# Nanobody design against FtsZ-localized protein A

A glutamate projects from a helix of FtsZ-localized protein A, from Caulobacter vibrioides, and meets both CDR1 and CDR2 of the starting nanobody. Nearby strands of the target make up most of the remaining site. All structures and binding outcomes described here come from computation, and none has been measured.

Target sequence: MSVERTLHHFPLDPASRQVRLALGEKRLPFVEMQVRYWEMPPEFTSLNPSGMPPVLVETKHQRNLVICETRAILEHIEETETEPPLLGRDPAERAEARRLLQWFDRKFDNEVNGFLLHEKMEKRLLRMGAPDLAALRQGREALRMHLGYIESLLQTRDWLAGRRMSLADFAAAAHLSVIDYFGDVPWKDFQAAKTWYMKLKSRPCFRPILADRWPGLAPAAHYDDLDF

Starting nanobody: EVQLVESGGGVVQPGGSLRLSCAASGFTFRNALLYWYRQAAGIERELIASINSSGSTYYADSVKGRFTISRDNSENTMYLQMNSLRAEDTGLYYCVKMGERPPDSPPGYVENHWGQGTLVTVSS

In silico complex, binder last:
């Protein structure tokens, strides 16, 4: 008996990308349904009252299980599809992976995406005018601080949460990949982070991410290059 | 009461075309997430296409480029245009609506509504 999976998502959403990477790494087939969440489609807000992607729908025996919110989806996938493990087996390893998930979904999102993705993506989707240059500068400075933090972790770790690749790496890569779509990641100044990111970018699960295109929002020229 | 009535099935030669229709009633059609499933003899039901309220679509690899799902919200009707038909497309085609949470079901569960199906036979 197979579980049929549908992911309601937005391609340039870091939260959606985390789930796509996790499903892909575990080699779990899924249907992608793109959602224009800023338009608040009624069937989508009926699935998730927050109105935000991603939403995973699992169908088995003609029943649908609807799972909302990134962390709930990722934990559910980890609990029901144990191989390969993406949180680690030891409580301390899982705690560190979860700490970094929270770091990127809260601190990185507020300090970086709230400026860079707001100004370069959300304003264009909502037709709210040109980017504010001061806001872009603030987001770029915060991004450099976060890349420095990533590099500080990598000085003593093979992967962000330790010696194994985990959901922490996918969270960081998902967030950076959307910023990289717009060409704003200063890779030349952060070689250790770049090397780490290239390991993730080259994985089969990342290929659909690199294929993403949204009408009117062209990616940076290097976005889908593995040797950028 | 949700009703989904498929029509437009029939016998067609390989390379031919058919257009399936699903007449819907008993719910707010324009708000619904809608699907086409098919079932060949002895095989589990297969999701082949879906369409949401904003018009975003999905197609299974087996039909991509040959089939087109569409909806007409003024007529409460969903369509499946099937072109370049192959013998492998033979089966019973179902119109499906994603349901809402039943009042007494556990949180997180939703049930789909299914039509009775229309038969498509591709034979030479």
């Amino acid at each position: 008996m197979s579980v049929e999976r549908t992911l309601h998502h937005f391609p340039l959403d870091p939260a959606s990308r985390q789930v796509r990477l996790a499903l892909g790494e575990k080699r779990l087939p899924f249907v992608e349904m793109q959602v224009r969440y800023w338009e608040m489609p009624p069937e989508f807000t009926s699935l998730n009252p927050s109105g935000m992607p991603p939403v995973l729908v699992e169908t088995k025996h003609q029943r649908n299980l609807v799972i909302c919110e990134t962390r709930a989806i990722l934990e559910h996938i980890e609990e029901t599809e144990t191989e390969p493990p993406l949180l680690g087996r030891d409580p301390a390893e899982r705690a560190e992976a979860r700490r970094l998930l929270q770091w990127f979904d809260r601190k990185f999102d507020n300090e970086v995406n709230g400026f860079l993705l707001h100004e370069k993506m959300e304003k264009r989707l909502l037709r709210m005018g040109a980017p504010d240059l001061a806001a872009l500068r603030q987001g770029r400075e915060a991004l450099r601080m976060h890349l420095g933090y990533i590099e500080s972790l990598l000085q003593t770790r093979d992967w962000l949460a330790g010696r194994r690749m985990s959901l922490a790496d996918f969270a960081a890569a998902a967030h950076l990949s959307v910023i990289d779509y717009f060409g704003d990641v200063p890779w030349k100044d952060f070689q250790a982070a770049k090397t780490w990111y290239m390991k993730l970018k080259s994985r089969p699960c990342f290929r659909p991410i690199l294929a993403d295109r949204w009408p009117g929002l062209a990616p940076a020229a290097h976005y889908d290059d593995l040797d950028f | 009461e949700v009703q989904l009535v498929e029509s437009g099935g029939g016998v067609v030669q390989p390379g031919g075309s058919l257009r399936l229709s699903c007449a819907a009633s008993g719910f707010t059609f324009r708000n619904a997430l809608l699907y086409w499933y098919r079932q060949a003899a002895g095989i589990e039901r297969e999701l082949i296409a879906s369409i949401n309220s904003s018009g975003s679509t999905y197609y299974a690899d087996s039909v991509k480029g040959r089939f087109t799902i569409s909806r007409d919200n003024s007529e409460n009707t969903m369509y499946l245009q099937m072109n370049s038909l192959r013998a492998e497309d033979t089966g019973l085609y179902y119109c499906v609506k994603m349901g809402e949470r039943p009042p007494d079901s556990p949180p997180g569960y939703v049930e789909n509504h299914w039509g009775q199906g229309t038969l498509v036979t591709v034979s030479s």

Numbering runs sequentially along each chain and follows no antibody scheme. Each trial makes one substitution in the baseline, the best design up to that point.

Trial 1. Serine 56 in the binder's CDR2, which hydrogen-bonds to the backbone of target Gln34, changes to aspartate. Predicted affinity rises, and this design becomes the baseline. Asp56 lies against target Arg36 and forms a salt bridge with it, a charge pairing that probably outweighs the lost bond. Other contacts shift too: binder Ser54 gains a hydrogen bond to target Glu39, and binder Tyr35 takes over from Asn52 against target Met33.

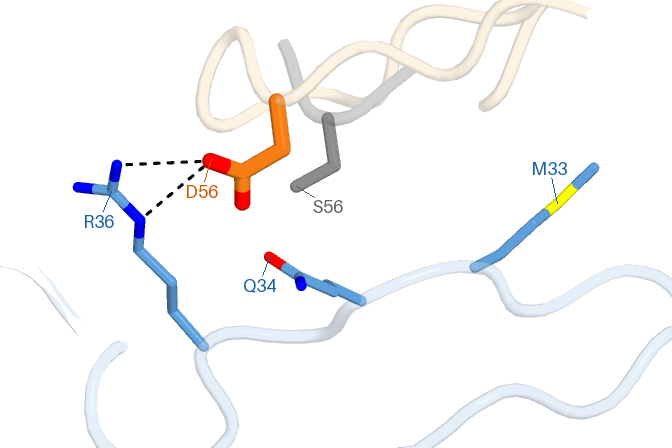
Serine 56 (old side chain, gray) to aspartate (new side chain, orange), with target Met33, Gln34 and Arg36 in blue. Each close-up shows one of several predicted models, with close polar atoms joined by dashes; only those that persist from model to model count as bonds in the text.

Trial 2. The substitution is tyrosine 109 to isoleucine in CDR3, where the tyrosine rests along target Arg63, Asn64 and Leu65. It is predicted to be tolerated, with no gain, so the baseline keeps Tyr109. Ile109 reaches only Leu65. A new salt bridge between binder Glu111 and target Arg63 may help offset the smaller footprint.

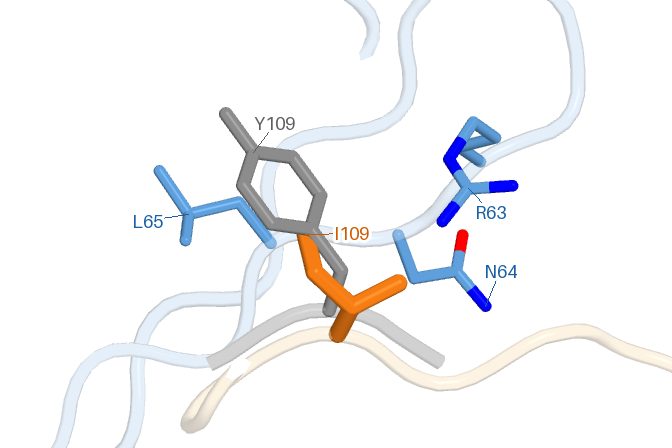
Tyrosine 109 to isoleucine, with target Arg63, Asn64 and Leu65.

Trial 3. CDR2 serine 50, which only grazes target Met33, changes to glutamate. The variant comes out behind in the prediction and is dropped. Glu50 presses against Met33, while binder Tyr35 loses its contact there. A carboxylate is probably a poorer neighbor for methionine than an aromatic ring is.

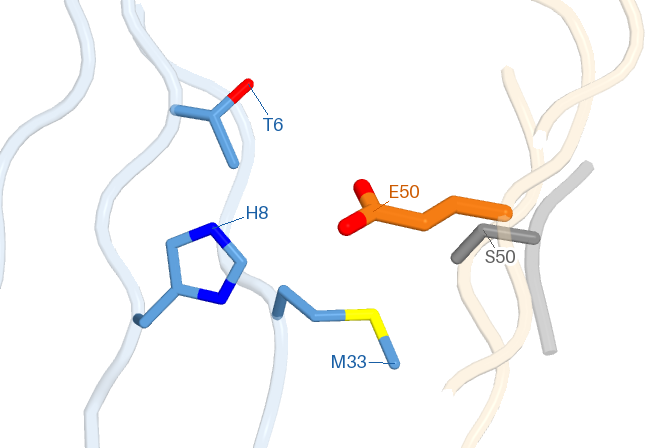
Serine 50 to glutamate, with target Thr6, His8 and Met33.

Trial 4. Binder leucine 33, in CDR1, sits against target Glu43 and changes to tyrosine. Predicted affinity falls sharply, and Leu33 stays. The nanobody can no longer be placed reliably on the target, so there are no new contacts to interpret. One possibility is that the long, rigid ring does not fit the space leucine occupies.

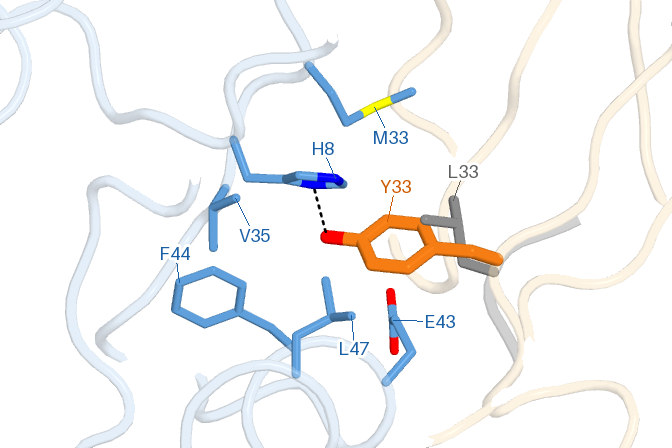
Leucine 33 to tyrosine, with target residues including Met33, Glu43, Phe44 and Leu47.

Trial 5. This trial changes valine 110 to methionine in CDR3. The valine pairs its backbone with that of target Asn64 and contacts both Asn64 and Val66. The variant comes out slightly ahead in the prediction and becomes the baseline. Met110 keeps those interactions and also reaches target Leu47, while binder Met98 picks up a contact with target Glu43. The extra nonpolar contact may account for the small gain.

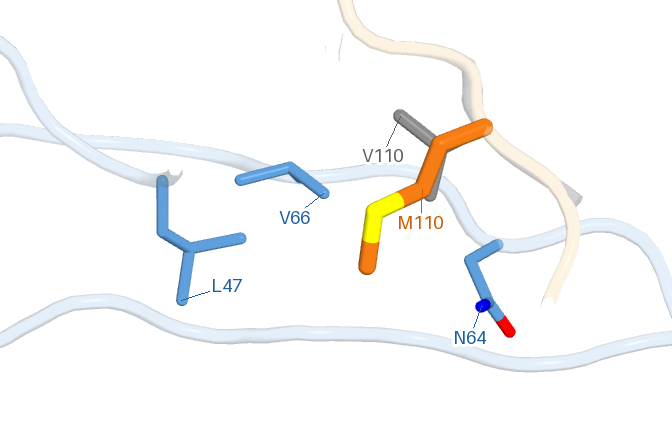
Valine 110 to methionine, with target Leu47, Asn64 and Val66.

Trial 6. Binder methionine 110, touching target Leu47, Asn64 and Val66, now changes to isoleucine. The substitution is predicted to be advantageous and is carried forward. Ile110 gives up Leu47 but keeps the other contacts, and its backbone makes a second hydrogen bond to Asn64, although binder Asn112 loses its own bond to that residue. A compact, branched side chain may seat this stretch of CDR3 better than flexible methionine does, which would make reach less important than fit.

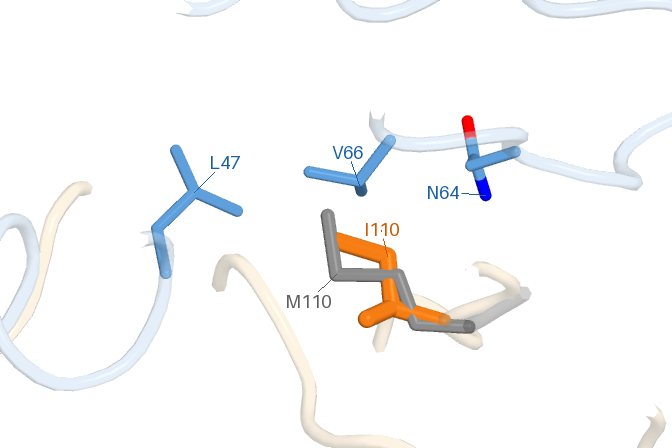
Methionine 110 to isoleucine, with target Leu47, Asn64 and Val66.

Trial 7. The substitution is serine 53 to arginine, at a CDR2 position that hydrogen-bonds to target Glu43 through both backbone and hydroxyl. It is predicted to be severely damaging and is discarded. No dependable bound structure emerges. Arginine could in principle pair with glutamate, but it probably cannot reproduce the close, two-point hold of the small serine.

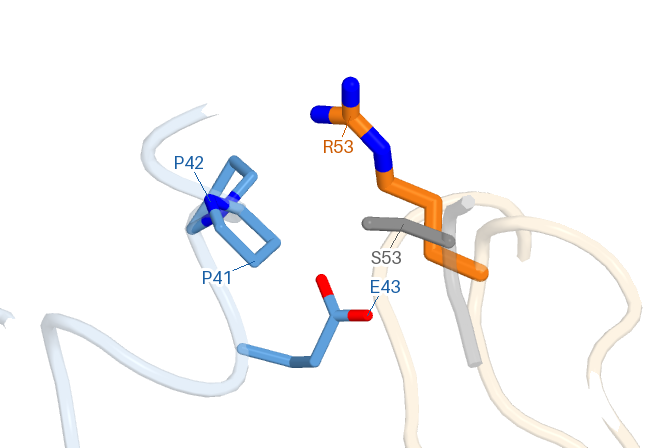
Serine 53 to arginine, with target Pro41, Pro42 and Glu43.

Trial 8. Binder isoleucine 110, which lies against target Asn64 and Val66 and bonds twice to Asn64, changes to threonine. Predicted affinity falls slightly, leaving the baseline as it is. Thr110 retains the backbone pairing and makes a side-chain hydrogen bond to Asn64, but loses the packing against both residues. The polar bond seems to make up for much, though not all, of what is lost.

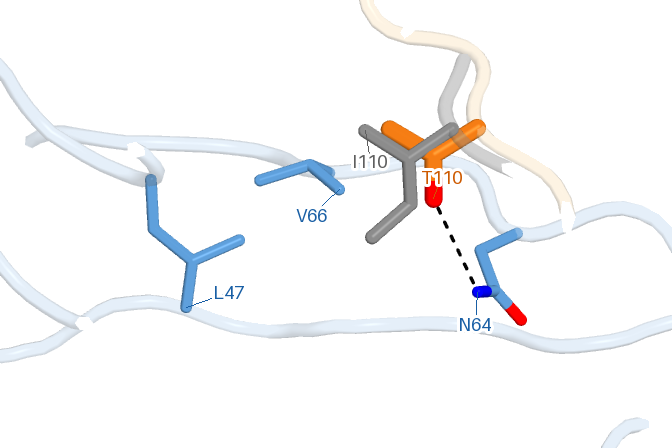
Isoleucine 110 to threonine, with target Leu47, Asn64 and Val66.

Trial 9. In CDR2, tyrosine 58 leans on target Val31 and changes to valine. The design comes out far behind in the prediction, so Tyr58 remains. Val58 touches target Glu32 and Met33 instead, and binder Tyr37 gains a hydrogen bond to target Glu4. These new contacts apparently cannot replace a broad aromatic surface over Val31.

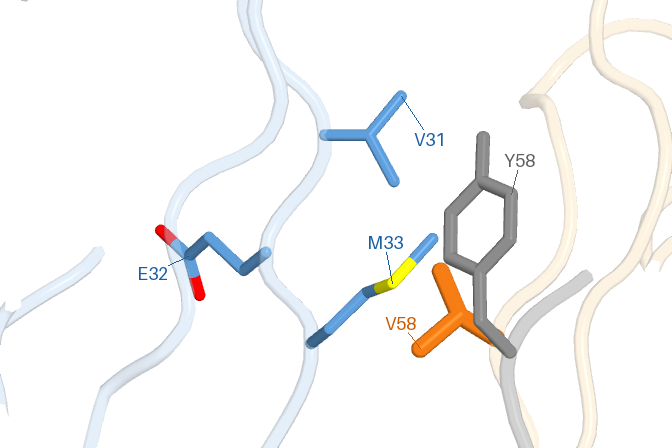
Tyrosine 58 to valine, with target Val31, Glu32 and Met33.

Trial 10. Binder serine 53, with its two hydrogen bonds to target Glu43, changes to methionine. Predicted affinity falls steeply, and the serine is kept. As with arginine, the modelling finds no convincing arrangement of the complex. Since a charged and a neutral replacement fare alike, the likely cause is their bulk, the missing hydroxyl, or both.

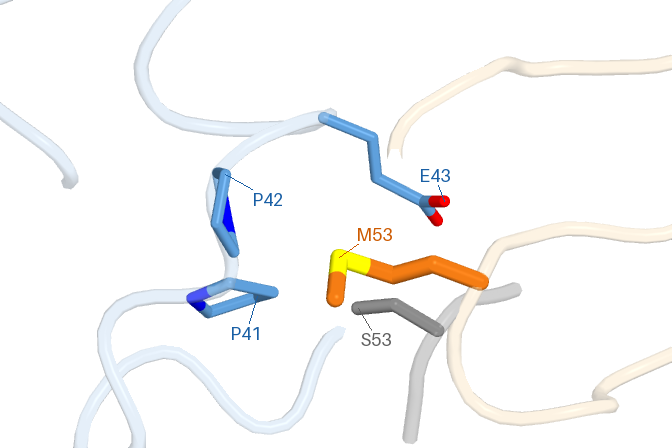
Serine 53 to methionine, with target Pro41, Pro42 and Glu43.

Trial 11. This trial takes asparagine 31 to phenylalanine, at a CDR1 position resting on target Pro42. The prediction is essentially level, and the baseline retains Asn31. Phe31 rests on the same proline and finds no further partner. Aromatic rings often stack well on proline, but here that appears to offer no net benefit.

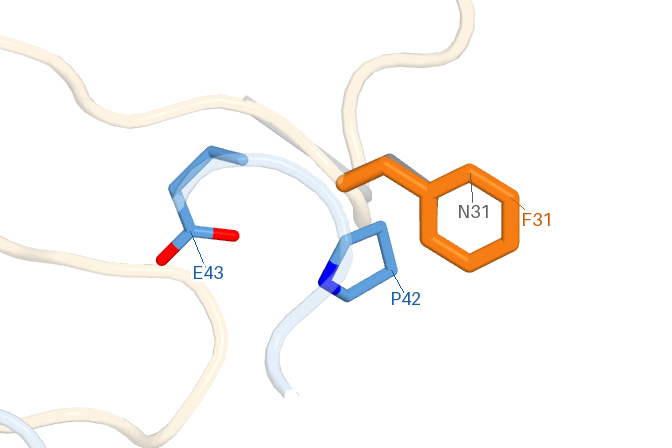
Asparagine 31 to phenylalanine, with target Pro42 and Glu43.

Trial 12. Tyrosine 109 to isoleucine is tried again, now beside binder Ile110, with the tyrosine still spanning target Arg63, Asn64 and Leu65. This time the substitution is predicted to be damaging, and it is not adopted. Ile109 again touches only Leu65, and binder Glu111 again forms a salt bridge with Arg63. The narrower coverage is a plausible cost, but the contacts do not explain the difference from trial 2. A substitution tolerated in one baseline needs checking again when its neighbor changes.

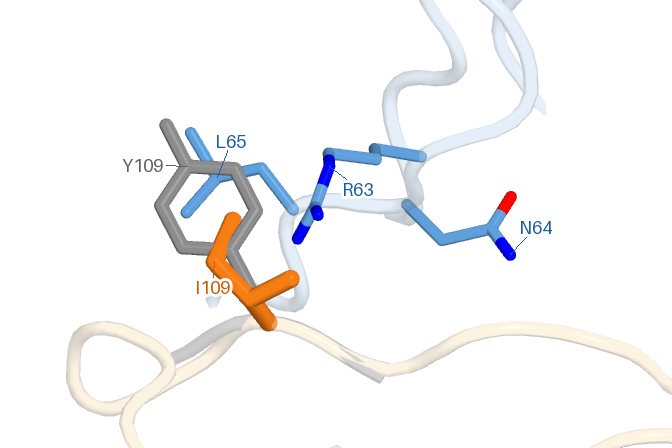
Tyrosine 109 to isoleucine, shown with target Arg63, Asn64 and Leu65.

Trial 13. CDR2 serine 54, a hydrogen-bond partner of target Glu39, changes to phenylalanine. The variant comes out behind in the prediction and is set aside. The ring spreads over target Glu39, Met40, Pro41 and Pro42, but the hydrogen bond is gone. Covering a carboxylate while removing its polar partner may cost more than the added surface returns.

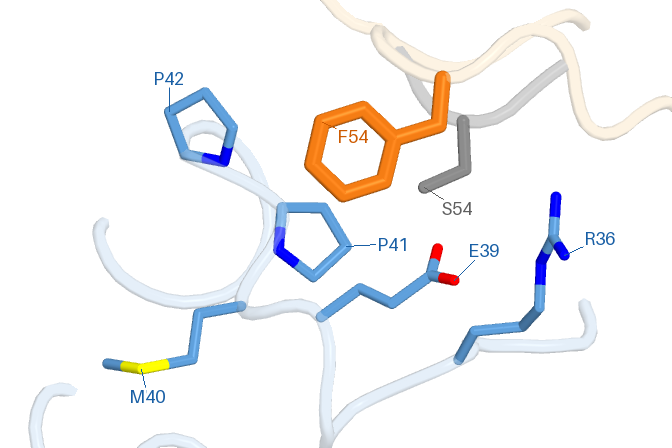
Serine 54 to phenylalanine, with target Arg36, Glu39, Met40, Pro41 and Pro42.

Trial 14. The substitution is methionine 98 to aspartate in CDR3, where the methionine lies across target Glu43 and Leu47. Predicted affinity falls by a wide margin, so Met98 stays. Asp98 keeps only a glancing contact with target Leu47, and binder Ile110 loses its second bond to target Asn64. The shorter side chain probably leaves nonpolar surface uncovered while bringing a negative charge toward Glu43.

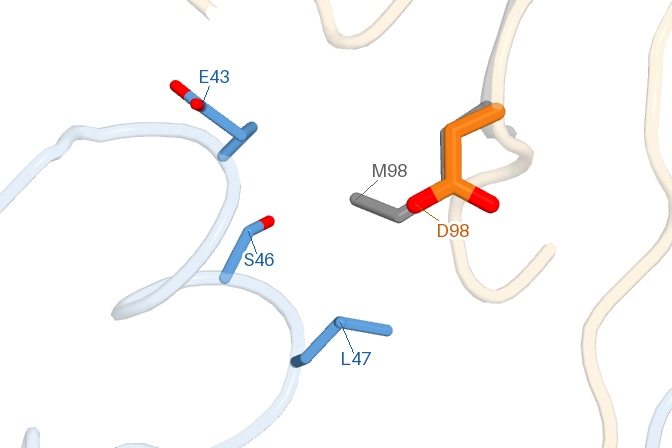
Methionine 98 to aspartate, with target Glu43, Ser46 and Leu47.

Trial 15. Binder isoleucine 110, bonded twice to target Asn64 and in contact with Val66, changes to leucine. Predicted affinity holds steady, and Ile110 remains in the baseline. Leu110 reproduces both hydrogen bonds and the packing. This suggests that either branched side chain of this size suits the position, wherever its branch falls.

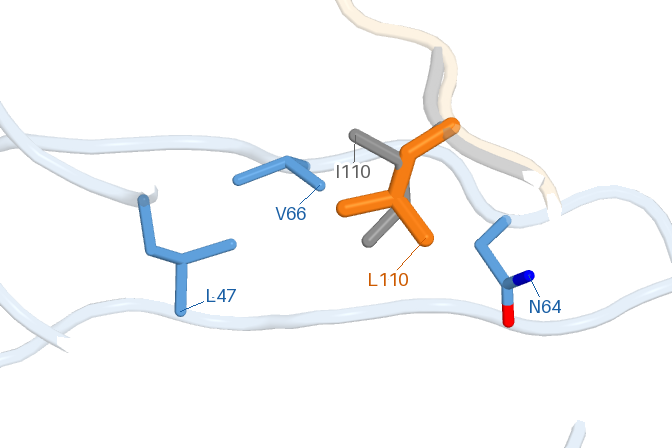
Isoleucine 110 to leucine, with target Leu47, Asn64 and Val66.

Trial 16. CDR3 glycine 108, whose backbone pairs with that of target Val66, changes to phenylalanine. The substitution is predicted to be tolerated but brings no advantage, so it is not kept. Phe108 preserves the backbone bond and adds a contact with target Leu65, while binder Tyr109 loses touch with target Asn64. These and other small shifts may cancel out.

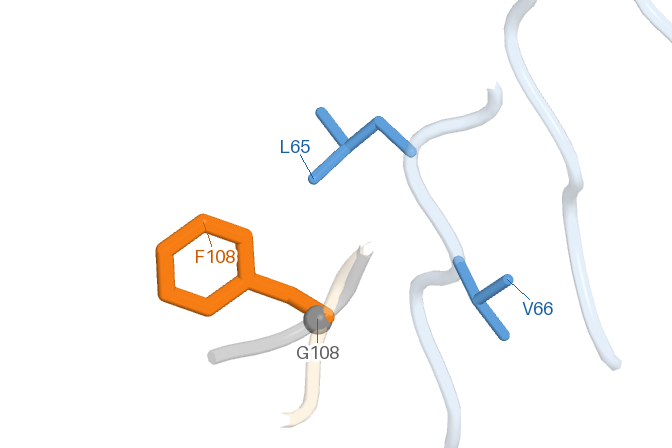
Glycine 108 to phenylalanine, with target Leu65 and Val66.

## Final design

The best design is the baseline reached in trial 6. It carries serine 56 to aspartate and valine 110 to isoleucine, the latter by way of methionine. Its predicted affinity is far above that of the starting nanobody, and its interface is modelled with moderate confidence.

Final nanobody: EVQLVESGGGVVQPGGSLRLSCAASGFTFRNALLYWYRQAAGIERELIASINSSGDTYYADSVKGRFTISRDNSENTMYLQMNSLRAEDTGLYYCVKMGERPPDSPPGYIENHWGQGTLVTVSS

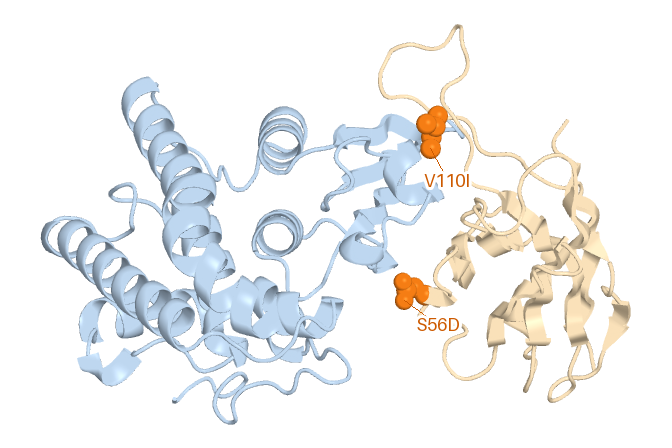
The final complex, with the target in pale blue, the binder in pale orange and the changed side chains, Asp56 and Ile110, as orange spheres.

## What the target wants from a binder

Along the target helix bearing Glu39, Glu43 and Leu47, the predictions favor small hydrogen-bond donors at binder positions 53 and 54, together with nonpolar Leu33 and Met98. Elsewhere in CDR2, they favor aspartate at 56 to meet target Arg36, and tyrosine at 58 to cover target Val31.

Along the target strand from Arg63 to Val66, they favor backbone pairing through binder positions 108 and 110, with tyrosine at 109 and isoleucine or leucine at 110. Binder positions 31 and 108 accept phenylalanine without benefit.

The predictions argue against added bulk at binder positions 33, 53 and 54, acidic residues at 50 and 98, and smaller aliphatic replacements for Tyr58 or, once Ile110 is present, Tyr109.